Mutating a minibinder against a PTS sugar transporter subunit

The target is PTS sugar transporter subunit IIB from an unclassified Paenibacillus.

Target sequence: MNVSVVCSLGLGTSFLLRLQTEQIFKDHGIPAIIQHIDLMTARSTVSDLYITTINHEFDPLGNKGTVVLIENVLDIDELKGKIDHFLKENNYV

Starting binder sequence: SREARRLRQYRKLVALLLNGLRDMKADGASDAALDDAMKQTVEVFLQQRALLPATAENRRFMREAIAGFKEIAKAFGPNSEELARKIKLLD

Folding the sequences together gives this model.
């Protein structure tokens, strides 16, 4: 599975968001390639899941990946809950 | 309680950050990548300090977390003036 973590440049939380994402997929035992990329790159990158911290209009231009918006990176239950929902809806769990 | 839940969450966040820095070093990450991750770690500590009530328990937690981070930064070598200035903000 390909996961893109999409933040505006760079300030304060992208490292933590990536660490949380890595731990969640590890806890599920699901192999994932997780990368941190900017918004411009994300629009041209094919991923199964896009995790974004900013209320930007994000259009992956025909890519079929799911977009998840995270409002509070310091709330670890938010990211976990949204990833768990994505995994269930797509029959990974 | 809500406050106890928040503190448990913040403890988990601190552990993720500090273990993440240790893993980066062990995996051979560049000094520039470590410097950037450490700068972001300072930003998370500043945000947490602004959000946690100034109770004795929260002050102790933050002191312990910052001390652990400073030991990592000392051991791995902060390599920029910008990181040094950011670390001073935690004082």
């Amino acid at each position: 599975m390909n996961v893109s973590v999409v933040c505006s440049l760079g300030l304060g939380t992208s490292f933590l968001l990536r660490l949380q994402t890595e731990q969640i997929f590890k806890d599920h035992g699901i192999p994932a390639i997780i990368q941190h990329i900017d918004l411009m790159t994300a629009r041209s990158t094919v991923s199964d899941l896009y995790i974004t911290t900013i209320n930007h209009e994000f259009d992956p231009l025909g890519n079929k990946g799911t977009v998840v918006l995270i409002e509070n990176v310091l709330d670890i239950d938010e990211l976990k809950g949204k990833i768990d929902h994505f995994l269930k809806e797509n029959n990974y769990v | 309680s809500r406050e106890a839940r928040r503190l448990r969450q913040y403890r988990k966040l601190v552990a993720l950050l500090l273990n993440g820095l240790r893993d980066m070093k062990a995996d051979g990450a560049s000094d520039a990548a470590l410097d950037d991750a450490m700068k972001q770690t300072v930003e998370v500590f500043l945000q947490q300090r602004a959000l946690l009530p100034a109770t004795a328990e929260n002050r102790r937690f933050m002191r312990e977390a910052i001390a652990g981070f400073k030991e990592i930064a000392k051991a791995f070598g902060p390599n920029s003036e910008e990181l040094a200035r950011k670390i001073k903000l935690l004082d």

All structures and binding effects here are computed estimates that only experiments could confirm.

Trial 1. The binder changes L to V at position 17, V to A at position 44 and L to F at position 51. Predicted binding is much weaker, so the starting design remains the parent sequence. In the binder's first helix, L17 lies against target F15 and L16, which the shorter valine only grazes. In the second helix, A44 still meets target L16, while F51 loses a faint contact with target L74. Thinner hydrophobic packing may contribute to the loss.

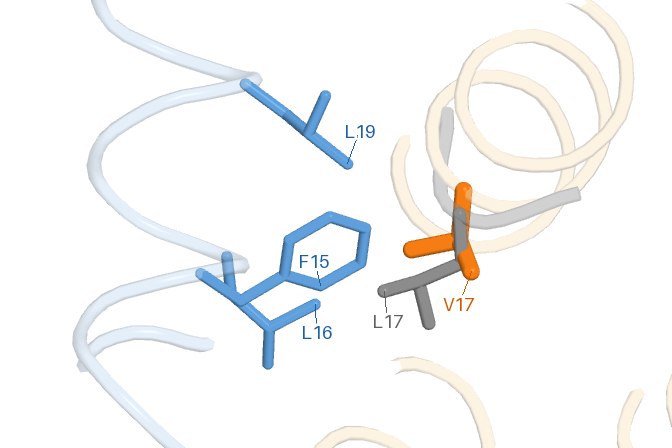
L to V at position 17 near target F15, L16 and L19, with the old side chain gray, the new one orange and target residues blue. In every panel, a dashed line is a polar contact in that particular model; a bond that most other predictions lack is treated as absent in the text.

Trial 2. The mutations are R to K at position 5, L to A at position 21 and E to N at position 43. The variant underperforms badly in silico. In the parent sequence, R5 forms salt bridges with target D75 and D77, L21 rests on target F15, and E43 meets target G12. Alanine would offer F15 less surface, but no reliable complex emerges to show which mutation matters.

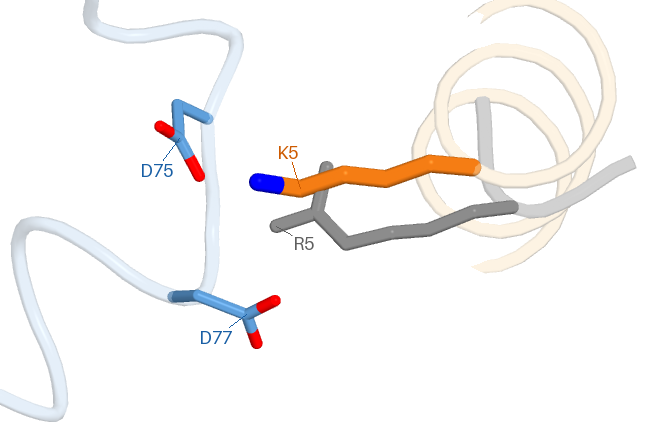
R to K at position 5, with target D75 and D77.

Trial 3. Changing A to G at position 37, V to W at position 44 and L to E at position 51 is predicted to be very damaging. Without a methyl group, G37 scarcely reaches target F15, and E51 finds no lasting partner. The bulky W44 touches target G12 as well as L16, but binder Q40 loses its hydrogen bond to the target S14 backbone, and the first helix loses polar contacts too.

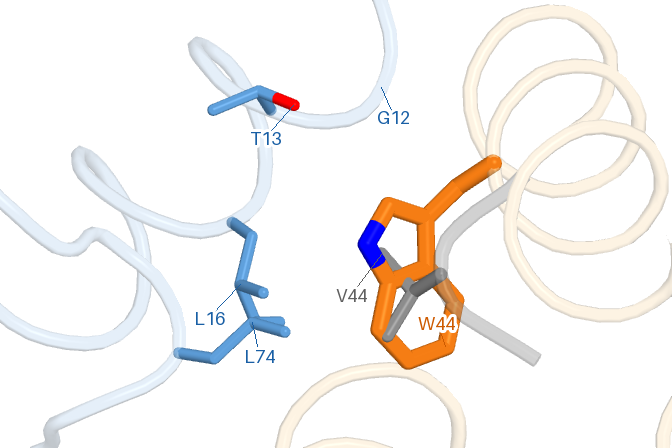
V to W at position 44, with target G12, T13, L16 and L74.

Trial 4. Aromatic rings enter the second helix: Q to Y at position 40, V to F at position 44 and L to Y at position 51. This design is predicted to bind far worse. F44 keeps contact with target L16, and Y51 settles against target L74. Y40 spreads across target L11, G12, F15 and H36 but gives up glutamine's hydrogen bonds to S14 and the F15 backbone. The added packing may be a poor substitute for those bonds.

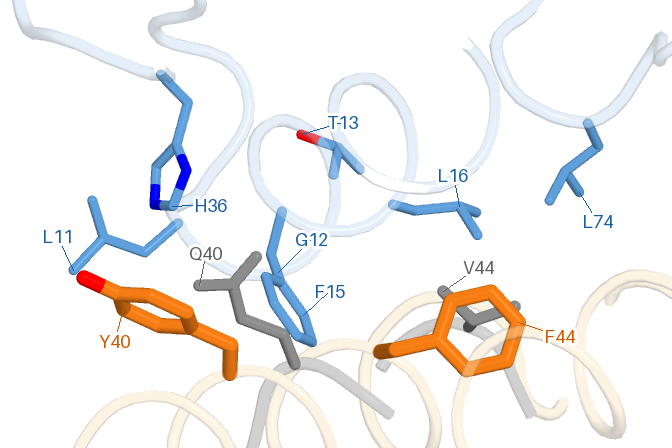
Q to Y at position 40 and V to F at position 44, with target residues including G12, F15, L16 and H36.

Trial 5. The binder takes Q to M at position 9, A to I at position 37 and L to S at position 51. The combination is expected to hurt. M9 lies along target D75, I76 and D77 but cannot reproduce glutamine's hydrogen bonds to the aspartates, and binder R5 also loses its salt bridges. I37 still meets target F15, while S51 makes no stable contact. Leaving the acidic patch without polar partners is a plausible cost.

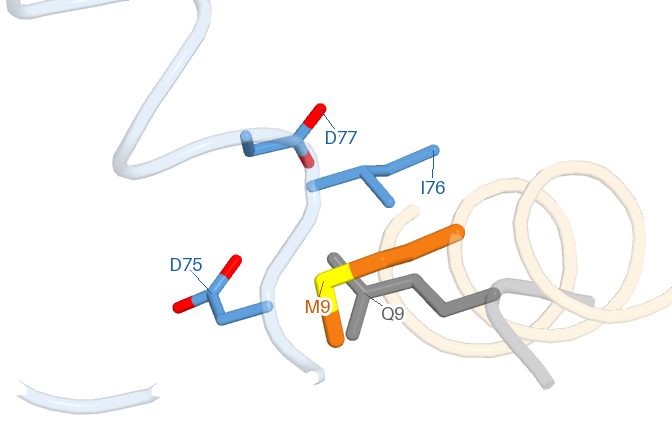
Q to M at position 9, with target D75, I76 and D77.

Trial 6. With R to G at position 5, L to K at position 13 and L to H at position 51, predicted binding is far weaker. The variant cannot be placed on the target with confidence. Glycine removes a positive charge beside target D75 and D77. Lysine adds one where binder L13 sits among target L16, L74 and I76, a nonpolar setting that probably suits a charge poorly.

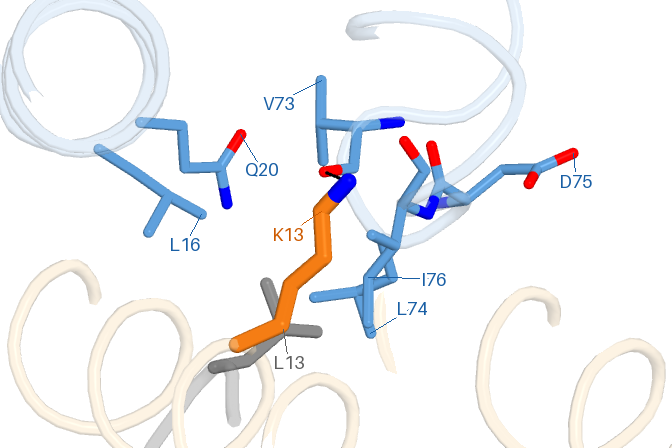
L to K at position 13, with target residues including L16, L74 and I76.

Trial 7. This trial combines R to M at position 5, K to L at position 12 and E to D at position 43. It underperforms by a wide margin in silico. Methionine cannot form arginine's salt bridges, and the other mutations alter side chains touching target I76 and G12. With no dependable binding arrangement, the cause stays open.

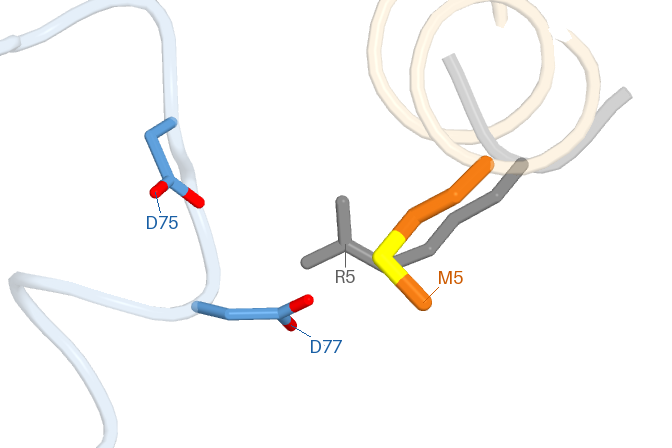
R to M at position 5, overlaid on the parent sequence's pose, with target D75 and D77.

Trial 8. Mutating R to E at position 5, K to R at position 12 and L to F at position 17 is expected to hurt greatly. The modelled complex is uncertain, though glutamate would likely be repelled by target D75 and D77. R12 preserves the charge near target I76, while F17 must fit a rigid ring where leucine meets target F15 and L16.

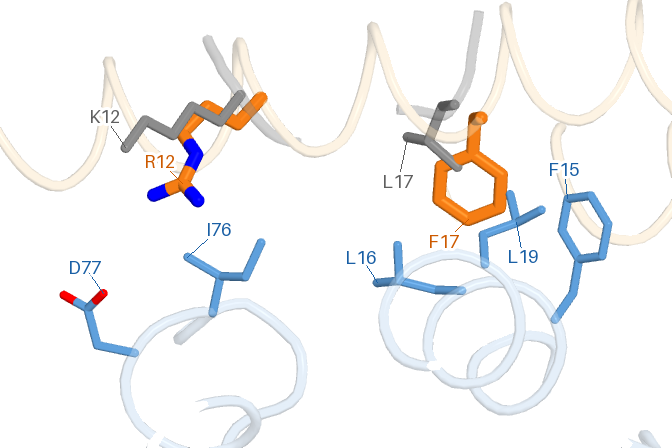
L to F at position 17 and K to R at position 12, with target residues including F15, L16 and I76.

Trial 9. The next mutations are Q to L at position 9, G to P at position 20 and Q to E at position 47. The result is predicted to bind much worse, and its position on the target is unresolved. Leucine cannot hydrogen-bond to target D75 and D77, and proline may distort the first helix near target F15. The original Q47 only skims target T13 and L74.

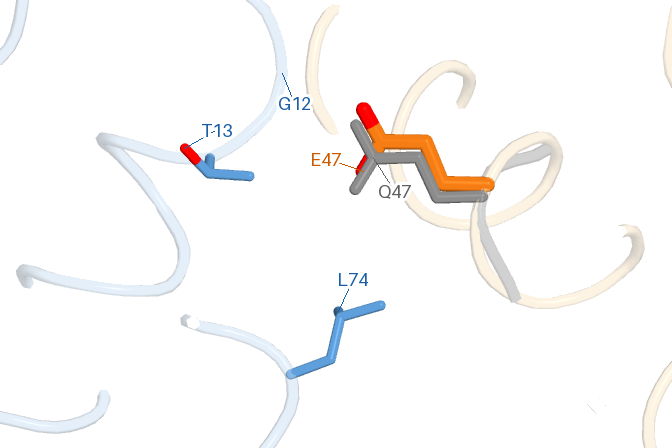
Q to E at position 47, overlaid on the parent sequence's pose, with target G12, T13 and L74.

Trial 10. Here the binder changes G to V at position 20, L to V at position 21 and E to L at position 43. The set is predicted to be highly damaging and gives no trustworthy complex. V20 could crowd target F15 and L19, which glycine just brushes, while V21 has less reach toward F15. L43 removes a charge beside target G12.

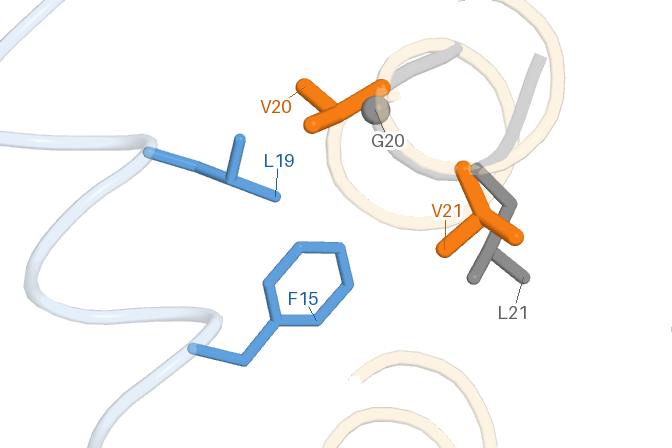
G to V at position 20 and L to V at position 21, overlaid on the parent sequence's pose, with target F15 and L19.

Trial 11. After R to V at position 5, K to S at position 12 and Q to E at position 47, predicted binding is substantially weaker. No convincing arrangement is found. The first helix loses positive charges near target D75, I76 and D77 while the second gains a negative one, which may make the binder a poorer match for this acidic region.

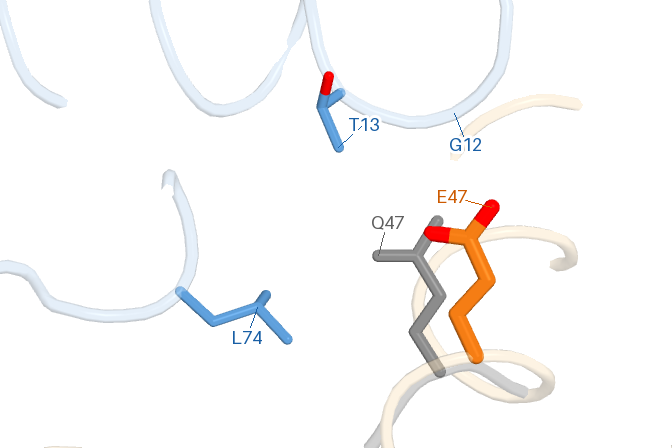
Q to E at position 47, overlaid on the parent sequence's pose, with target G12, T13 and L74.

Trial 12. Charges are rearranged by K to E at position 12, E to K at position 43 and Q to K at position 47. The design is predicted to bind far worse. E12 still touches target I76, K47 reaches target L74, and binder R8 gains a salt bridge to target D77. However, K43 loses contact with target G12, and Q40 its bond to the target S14 backbone. These modest shifts do not readily explain so large a drop.

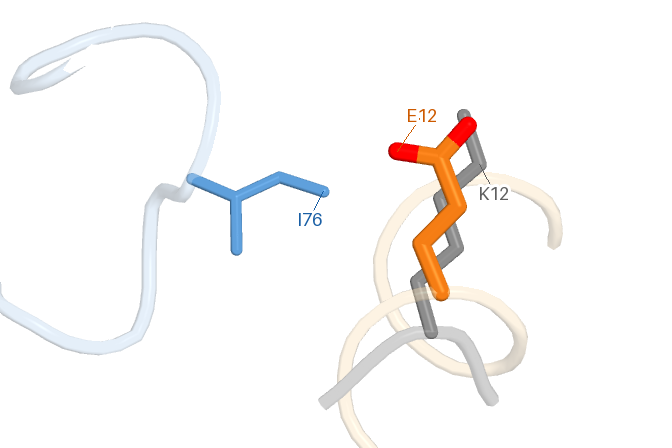
K to E at position 12, with target I76.

Trial 13. This variant carries K to R at position 12, A to L at position 37 and Q to A at position 47. It underperforms heavily in silico. Leucine adds bulk where alanine already meets target F15, R12 stays positive near target I76, and A47 trims a marginal contact. The complex is too uncertain to single out a cause.

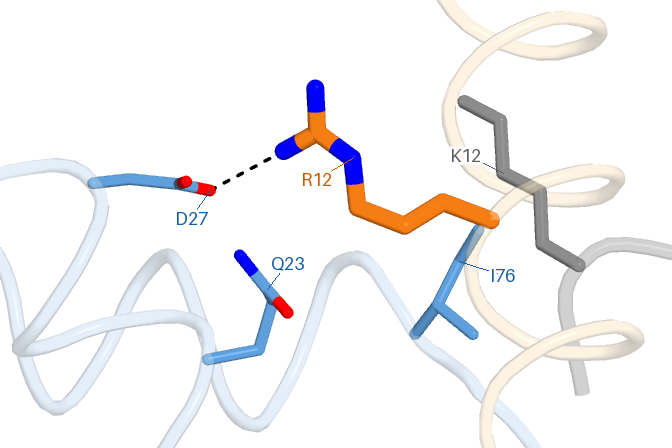
K to R at position 12, with target Q23, D27 and I76.

Trial 14. Introducing L to Y at position 16, Q to Y at position 40 and T to I at position 41 is expected to hurt severely. No reliable placement results. Binder L16 normally lies against target Q20 and Q23, and T41 at the edge of target F15, so larger residues might crowd both sites. As in trial 4, Y40 removes the amide that bonds to target S14 and F15.

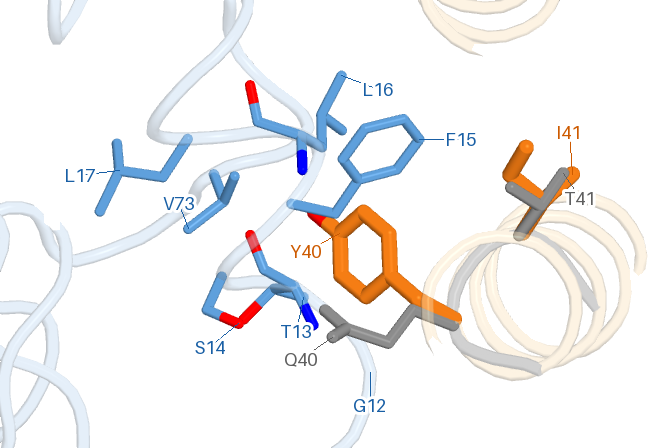
Q to Y at position 40 and T to I at position 41, overlaid on the parent sequence's pose, with target residues including S14 and F15.

Trial 15. The mutations K to F at position 12, E to F at position 43 and Q to N at position 48 make predicted binding much weaker. Rings replace flexible, charged side chains beside target I76 and G12, and N48 shortens a residue that hardly reaches target L74. Poor fit is possible, but the modelled complex is too doubtful to tell.

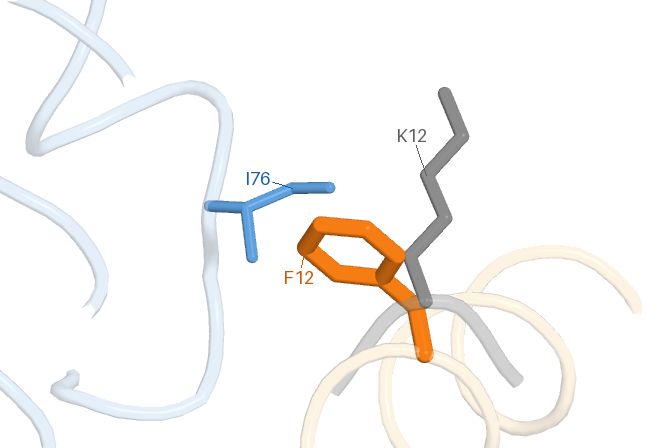
K to F at position 12, with target I76.

Trial 16. The binder receives L to R at position 13, L to E at position 16 and Q to M at position 47. These are predicted to be very damaging together, leaving no clear binding arrangement. M47 alters a peripheral contact. R13 brings a charge among target L16, L74 and I76, and E16 replaces the leucine against target Q20 and Q23. Burying these charges would probably be costly.

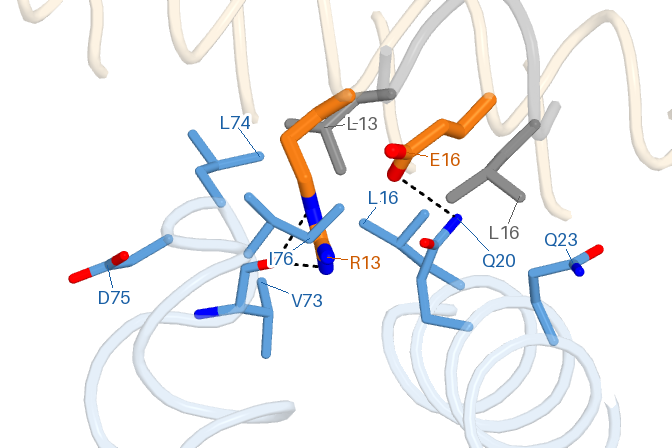
L to R at position 13 and L to E at position 16, with target residues including L16, Q20, Q23 and L74.

Trial 17. The changes are R to K at position 5, L to M at position 21 and Q to M at position 48. The variant strongly outperforms in silico and becomes the parent sequence. M48 packs against target L74, which glutamine only grazed, and binder Y10 joins it. M21 keeps contact with target F15, and binder L13 now also reaches target Q20. K5 retains the salt bridge to target D77, although both it and Q9 lose their bonds to D75. Better coverage of L74 may drive the gain, but no mutation is tested alone. K5 also appeared in trial 2, so its companions evidently matter.

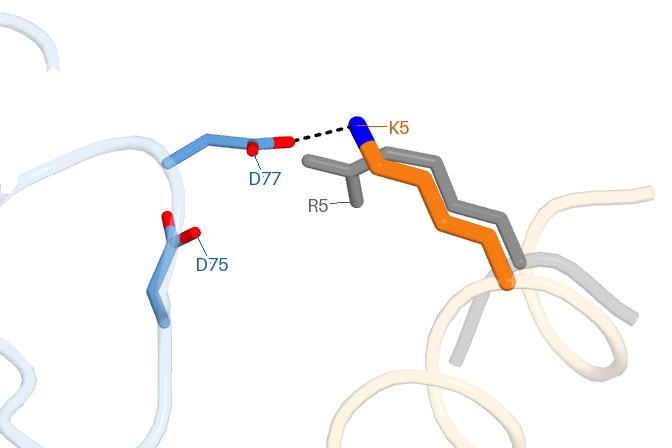
R to K at position 5, with target D75 and D77.

Trial 18. Keeping K5, M21 and M48, the binder adds K to L at position 12, L to N at position 13 and N to S at position 58. Predicted binding is stronger, and these mutations are carried forward. N13 still touches target L16 and trades leucine's other packing for hydrogen bonds to target Q20 and the L74 backbone. A small, neutral amide may satisfy these polar groups without the cost of burying lysine or arginine. L12 only brushes target I76, and position 58, in the third helix, has no steady contact before or after. Binder R8 takes over from K5 at target D77, and Q9 regains its bond to D75. The credit cannot be divided among the mutations.

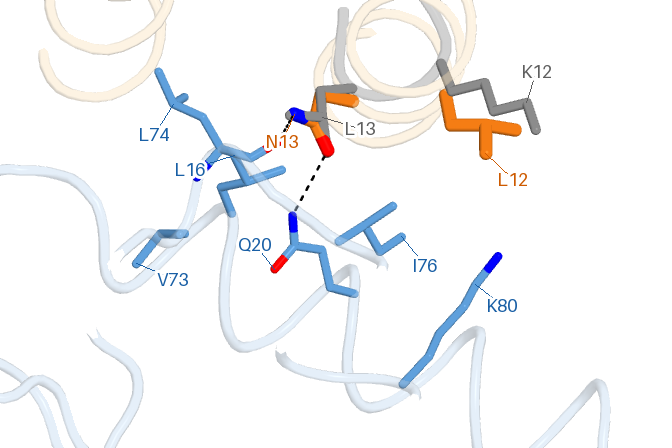
L to N at position 13 and K to L at position 12, with target residues including L16, Q20, L74 and I76.

The design from trial 18 is the best overall. It has a confidently modelled interface and is predicted to bind far better than the starting design.

Final binder sequence: SREAKRLRQYRLNVALLLNGMRDMKADGASDAALDDAMKQTVEVFLQMRALLPATAESRRFMREAIAGFKEIAKAFGPNSEELARKIKLLD

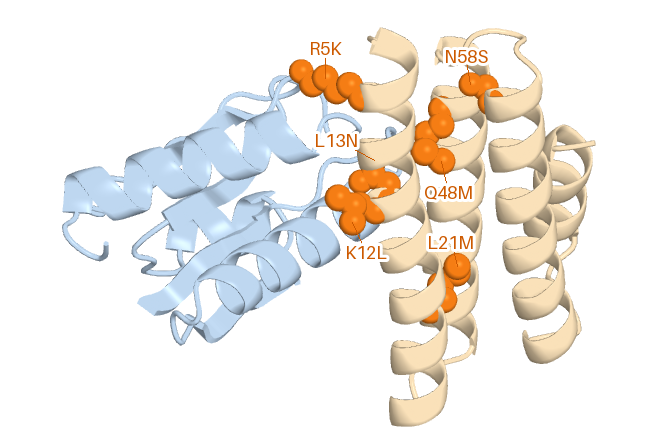
The whole final complex, with the target pale blue, the binder pale orange and side chains that differ from the start as orange spheres.

For this target, the predictions favor hydrophobic coverage bordered by well-placed polar groups. Binder L17, M21, M24 and A37 surround target F15, L17 and V44 meet target L16, and Y10 and M48 cover target L74. Binder L16 rests against target L19, Q20 and Q23. Neutral amides supply the hydrogen bonds: Q9 to target D75 and D77, N13 to target Q20 and the L74 backbone, and Q40 to target S14 and the F15 backbone. A positive side chain near the start of the first helix, finally R8, pairs with target D77.

The predictions disfavor designs that shrink the residues around target F15, put a charge at binder position 13, remove the amide at 9 or 40, drop the positive charge at 5, or place a large ring at 44. Because every trial combines mutations, these preferences are inferences about each position.